# Mutating a minibinder against an HMA domain-containing protein

The target was an HMA domain-containing protein.

Target sequence: MEENNMKKKFKLQDLDCANCAAKMEEAIKKIEGVSDATVSFMAQKMTIEADDSRFDEIMKEVVSVCRKVEPDCVILL

Starting binder sequence: SRAERRRQAEELADFGEMLQDALAQLQQYSSAEARELRRMARSLMRENRALRAEVEAGGDIREAFARFMEKLLEFMDLRAAFIKRARRQ

Structure prediction before any mutation:
Amino acid sequence: MEENNMKKKFKLQDLDCANCAAKMEEAIKKIEGVSDATVSFMAQKMTIEADDSRFDEIMKEVVSVCRKVEPDCVILL
Amino acid sequence: SRAERRRQAEELADFGEMLQDALAQLQQYSSAEARELRRMARSLMRENRALRAEVEAGGDIREAFARFMEKLLEFMDLRAAFIKRARRQ
Repeated sequence: MEENNMKKKFKLQDLDCANCAAKMEEAIKKIEGVSDATVSFMAQKMTIEADDSRFDEIMKEVVSVCRKVEPDCVILL
Repeated sequence: SRAERRRQAEELADFGEMLQDALAQLQQYSSAEARELRRMARSLMRENRALRAEVEAGGDIREAFARFMEKLLEFMDLRAAFIKRARRQ
């Protein structure tokens, strides 16, 4: 089975601190199928690189883990 | 290097977009604090445009970028605090 990755960038609303961004990034990197993630407090953006065939499923988990870290932060899909 | 210049330009573009979004969000508030925050955002947008132009020209923006980043961080902290207060009222 070939591994194919997709890389997408998303805007964030109301990410309030650099520590929150770091915690989100760390949590996202632990999700199965995610090969890389960045969360930028200063740019209010995140970049996710993950398994193309499961990307939508993975993004549902990304939203879930980020909500646990910062409930007020919204990921614009 | 060319790669470094492109990365800087991408960062500055991202910051400019964030500032535009922040300005738009702040327009729904009429308080003196909101007006001051909008003024800060517009000033940072002007600095951002100047830095982007200098990067395109191949200039050294190291010192100006550092000063911009300090002001940007201060703005983001003040904005976050304001929005949290505004939502609780």

All structures and binding effects described here were predicted by computer, not measured at the bench.

## K84S

The first mutation put serine in place of K84, on binder helix 3, which only grazed target D16. The mutant scored below the starting sequence, which remained the working design. Its position on the target was uncertain, but it may have lost a useful attraction between lysine and aspartate.

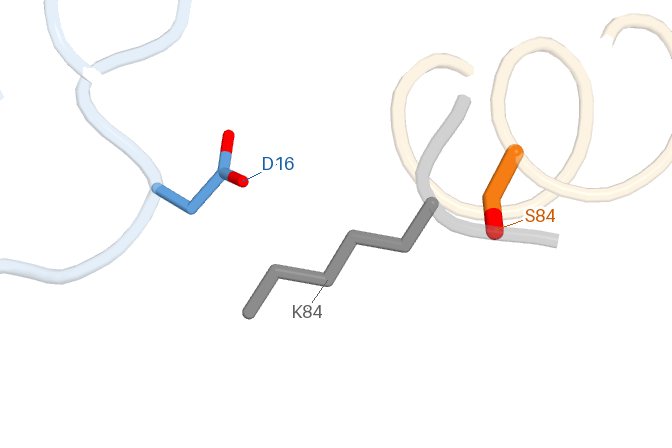
K84S near target D16, with the old side chain gray, the new one orange and the target residue blue. In every panel, a dashed line is a polar contact in that particular model; the text follows the consensus of the predictions, so the two can differ.

## D77L

Binder D77, on helix 3, lay at the edge of target F41 and was changed to leucine. The modelled interaction got stronger, and D77L was kept. Leucine also made only marginal contact, but a hydrocarbon probably suited the aromatic ring better than a charge that prefers water.

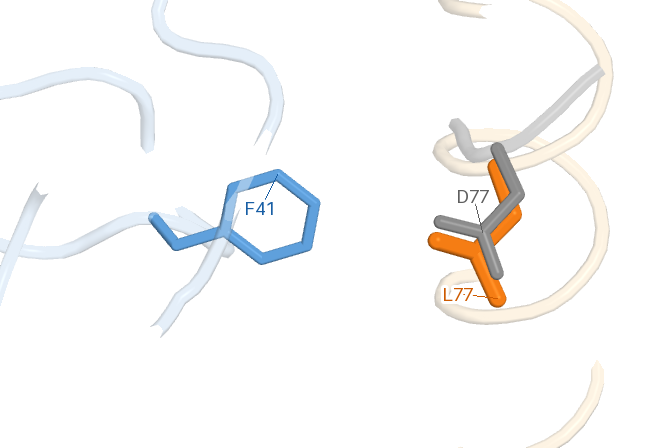
D77L beside target F41.

## M69Q

Glutamine replaced binder M69, which rested against target M42 from helix 3. The mutant scored level with the working design and was set aside. Q69 only brushed M42, while binder L73 gained contact with target F41, so the two changes may have offset each other.

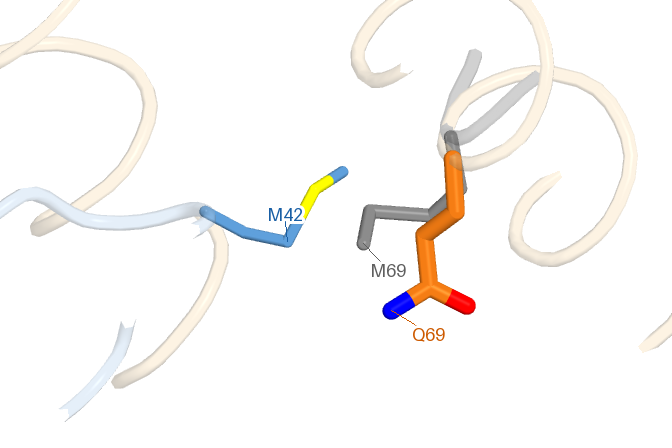
M69Q beside target M42.

## M18N

On helix 1, binder M18 lay against target A43 and Q44. Changing it to asparagine was predicted to stabilize the complex, and M18N joined the working design. N18 retained both contacts and added a hydrogen bond to the backbone of target M42, while binder L73 reached target F41. The short amide probably helped by pairing with an accessible backbone group in the target's loop.

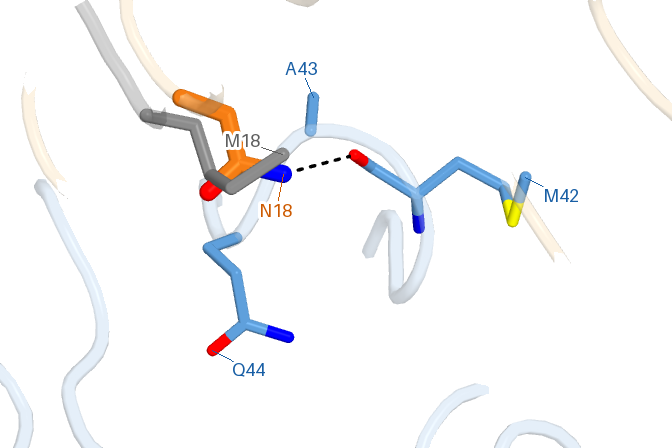
M18N with target M42, A43 and Q44.

## F15Y, M69E and L73N

Three binder residues became more polar together. F15 on helix 1 had touched target M42 and A43; on helix 3, M69 had touched M42, and L73 both F41 and M42. The mutant scored above the working design, and all three mutations were carried forward.

Y15 kept both target neighbors, while E69 and N73 lay against M42. Polar groups may suit a partly exposed rim, but no new contact explained the gain, and no single mutation could be credited.

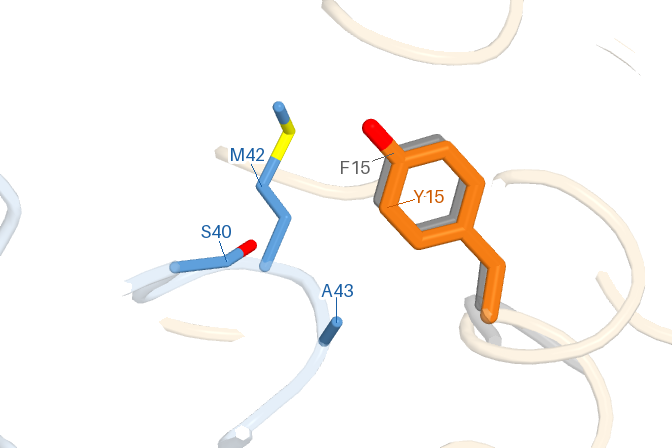
F15Y with target S40, M42 and A43.

## N18R

Binder N18, hydrogen-bonded to the backbone of target M42 and nestled against A43 and Q44, became arginine. The modelled interaction got much weaker, so N18 stayed. The mutant could not be placed reliably on the target. A long, charged side chain probably could not fit this site or reproduce the amide's hydrogen bond.

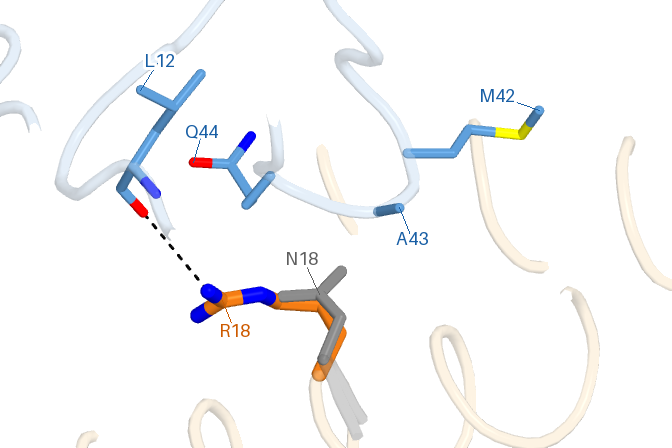
N18R with target L12, M42, A43 and Q44.

## A22V

Valine replaced A22, a residue on binder helix 1 with no consistent target contact. Predicted stability was essentially unchanged, and alanine was retained. V22 did not engage the target either. New contacts elsewhere, from binder N73 to target F41 and binder L77 to target C17, brought no net benefit.

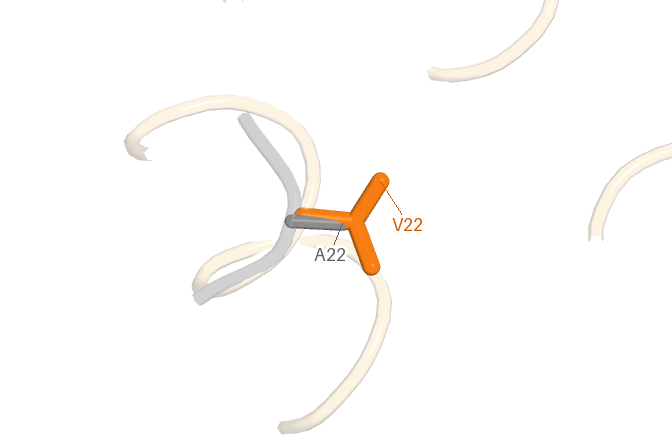
A22V, with no target residue near enough to draw.

## E70R

This mutation reversed the charge of binder E70, on helix 3, which had no regular partner on the target. The mutant scored about the same and was not kept. Although binder A80 now met target D16, R70 stayed outside the interface, which probably explained why its charge mattered little.

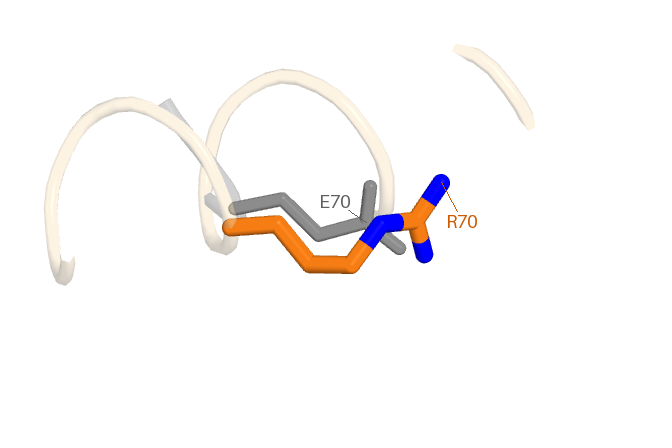
E70R, with no target residue close enough to show.

## D14T

Binder D14, on helix 1, formed salt bridges with target K9 and K45 and also leaned against K45. Threonine in its place was predicted to destabilize the complex severely, and D14 was retained. No dependable bound arrangement emerged. A neutral hydroxyl cannot balance two neighboring lysines, so the mutation likely removed an electrostatic anchor.

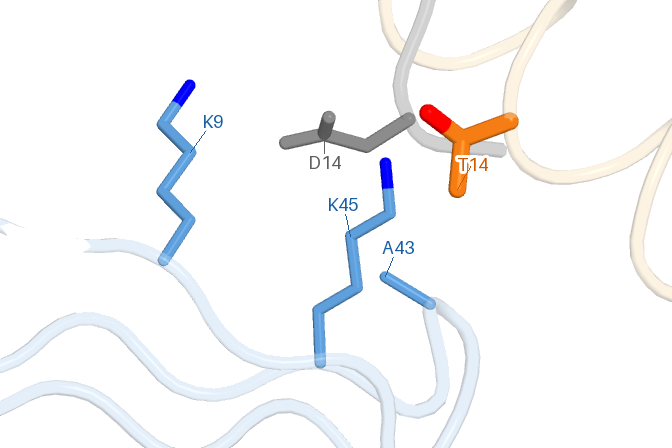
Binder D14T with target K9, A43 and K45.

## Q25N, L77V and K84H

Before these mutations, binder Q25 on helix 1 skimmed target D14, binder L77 rested on target F41, and binder K84 now formed a salt bridge with target D16. The modelled interaction held about steady, leaving the working design unchanged.

V77 still met F41, but N25 and H84 had no lasting contacts. The K84 salt bridge thus seemed dispensable in this combination, despite the earlier cost of serine, although opposing effects could have cancelled.

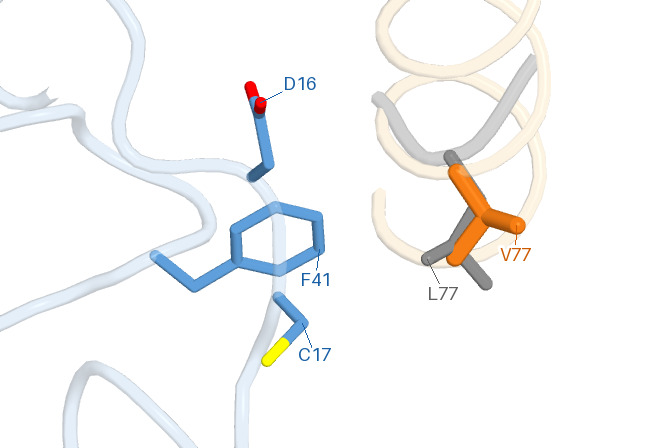
L77V with target D16, C17 and F41.

## R39E, R42E and L77M

Two arginines on binder helix 2, neither in sustained contact with the target, became glutamates, while methionine replaced binder L77 against target F41. The mutant scored on a par with the working design and was not adopted. Both glutamates stayed off the interface, M77 still touched F41, and binder A80 met target D16. Methionine apparently did the same nonpolar job as leucine.

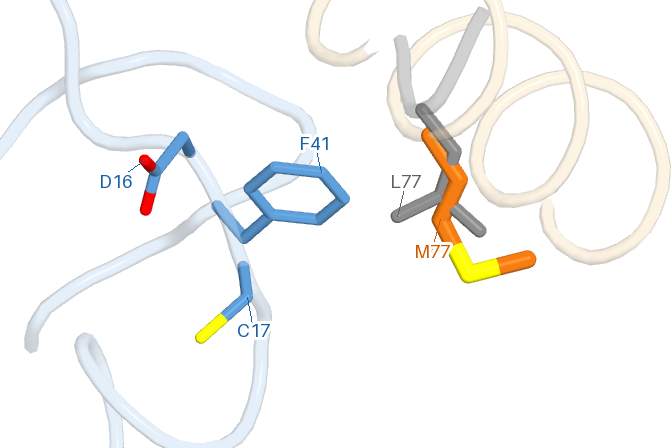
L77M with target D16, C17 and F41.

## D14N, E17K and D21M

This mutant changed three acids on binder helix 1. D14 had formed salt bridges with target K9 and K45, E17 with target K45, and D21 with target K11. It scored far below the working design and was discarded.

Its binding geometry could not be predicted with confidence. Removing three negative charges and adding a positive one probably turned attraction to the target's lysines into repulsion, though the individual contributions were not separated.

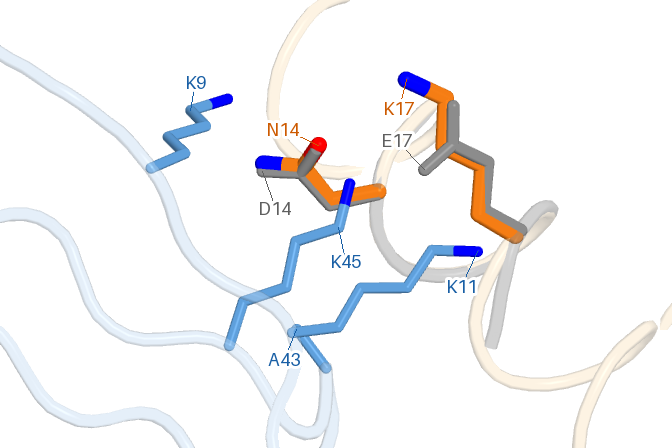
Binder D14N and E17K, laid onto the earlier design's pose, with target K9, K11, A43 and K45.

## L72Y

Binder L72, on helix 3, sat against target M42 and was enlarged to tyrosine. The modelled interaction got weaker, so leucine stayed.

Y72 kept that contact and hydrogen-bonded to the M42 backbone. Further hydrogen bonds linked binder N18 to the backbone of target A43 and binder Q25 to target D14. However, binder D14 lost its salt bridge to target K9 while gaining contact with A43, and binder Y15 and N18 lost their packing against A43. The bulky ring probably shifted the interface, costing more than the new hydrogen bonds returned.

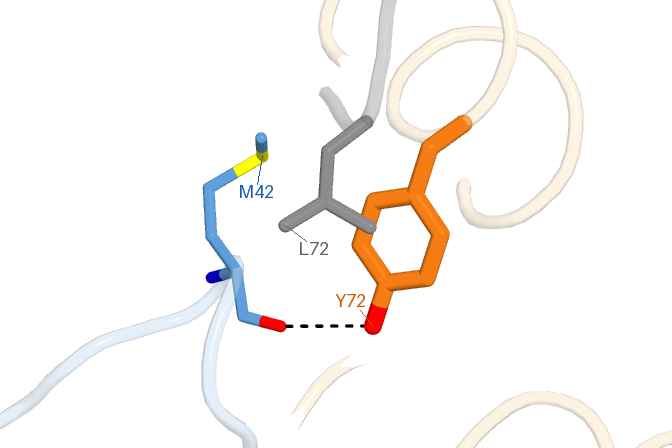
L72Y beside target M42.

## E17S, Q25H and M76K

Of the binder residues mutated here, E17 had paired with target K45, Q25 had lightly touched target D14, and M76 on helix 3 had pressed against target F41 and Q44. The combination was predicted to destabilize the complex greatly and was dropped. The mutant had no convincing placement on the target. Losing a salt bridge and forcing a charge against F41 were both plausible causes, but neither was tested alone.

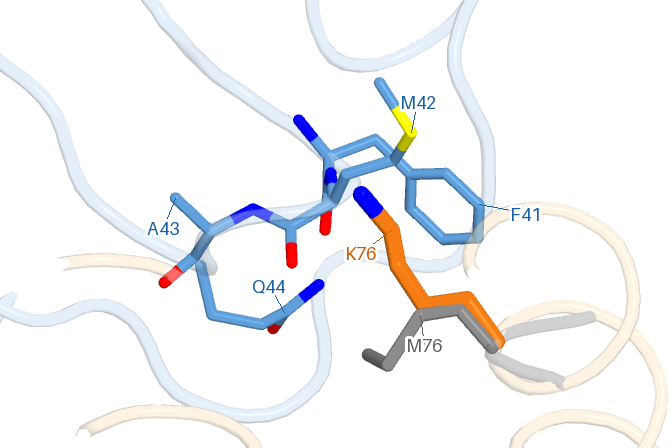
M76K, laid onto the earlier design's pose, with target F41, M42, A43 and Q44.

## E69D

Binder E69, which lay along target M42, was shortened by one methylene group to aspartate. This mutant scored below the working design, and glutamate was retained. D69 still touched M42, and binder A80 gained contact with target D16, so the contacts did not explain the decline. Perhaps the longer methionine, glutamine and glutamate offered M42 more nonpolar surface; all three also favor helices more than aspartate does.

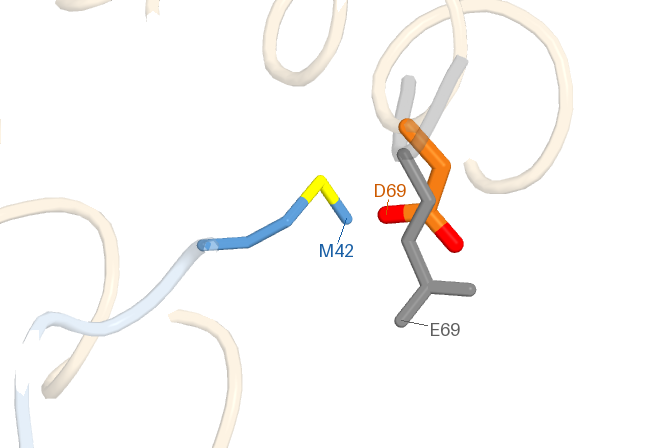
E69D beside target M42.

## L77V

Valine again replaced binder L77 against target F41, this time alone. The modelled interaction was about as strong as before, and L77 stayed. V77 preserved the contact, suggesting that nonpolar character mattered more here than exact size.

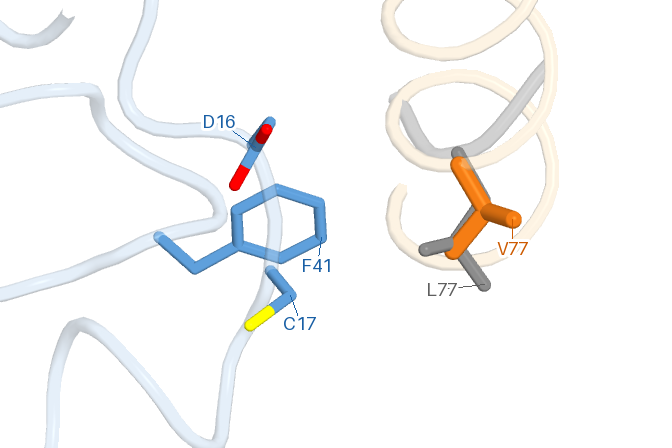
L77V with target D16, C17 and F41.

## The resulting design

The best design carried F15Y, M18N, M69E, L73N and D77L. It scored far above the starting binder, and its interface was predicted with confidence.

Final binder sequence: SRAERRRQAEELADYGENLQDALAQLQQYSSAEARELRRMARSLMRENRALRAEVEAGGDIREAFARFEEKLNEFMLLRAAFIKRARRQ

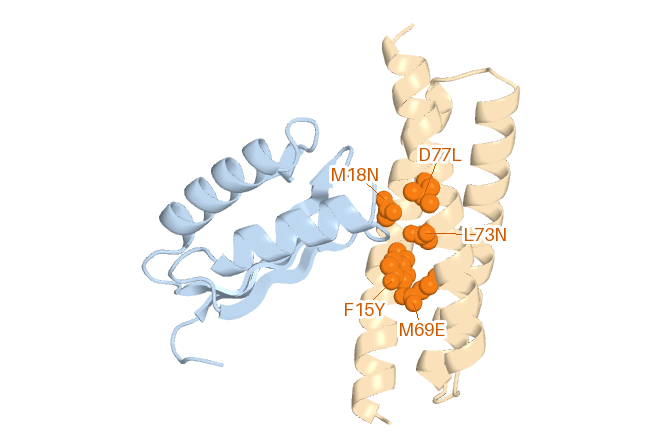
The final complex, with the target pale blue, the binder pale orange and side chains that differ from the start as orange spheres.

## What this target wants from a binder

On helix 1, the predictions favored acids at binder positions 14, 17 and 21, facing target K9, K11 and K45, though only binder D14 was tested alone. They also favored a short amide, N18, reaching the backbone of target M42, with an aromatic residue at binder position 15 against target M42 and A43.

On helix 3, the favored binder surrounded target F41 and M42 with nonpolar L72, M76 and L77, and position 77 also accepted valine or methionine. Polar E69 and N73 were favored as a set with Y15. Binder K84 and R87 added salt bridges to target D16 and D14, respectively, although the evidence for K84 was mixed and R87 was never varied.

The predictions argued against stripping the helix 1 acids, placing arginine at binder position 18 or tyrosine at 72, and using aspartate at 69 or 77. Lysine at 76 remained suspect, while mutations away from the interface made little difference.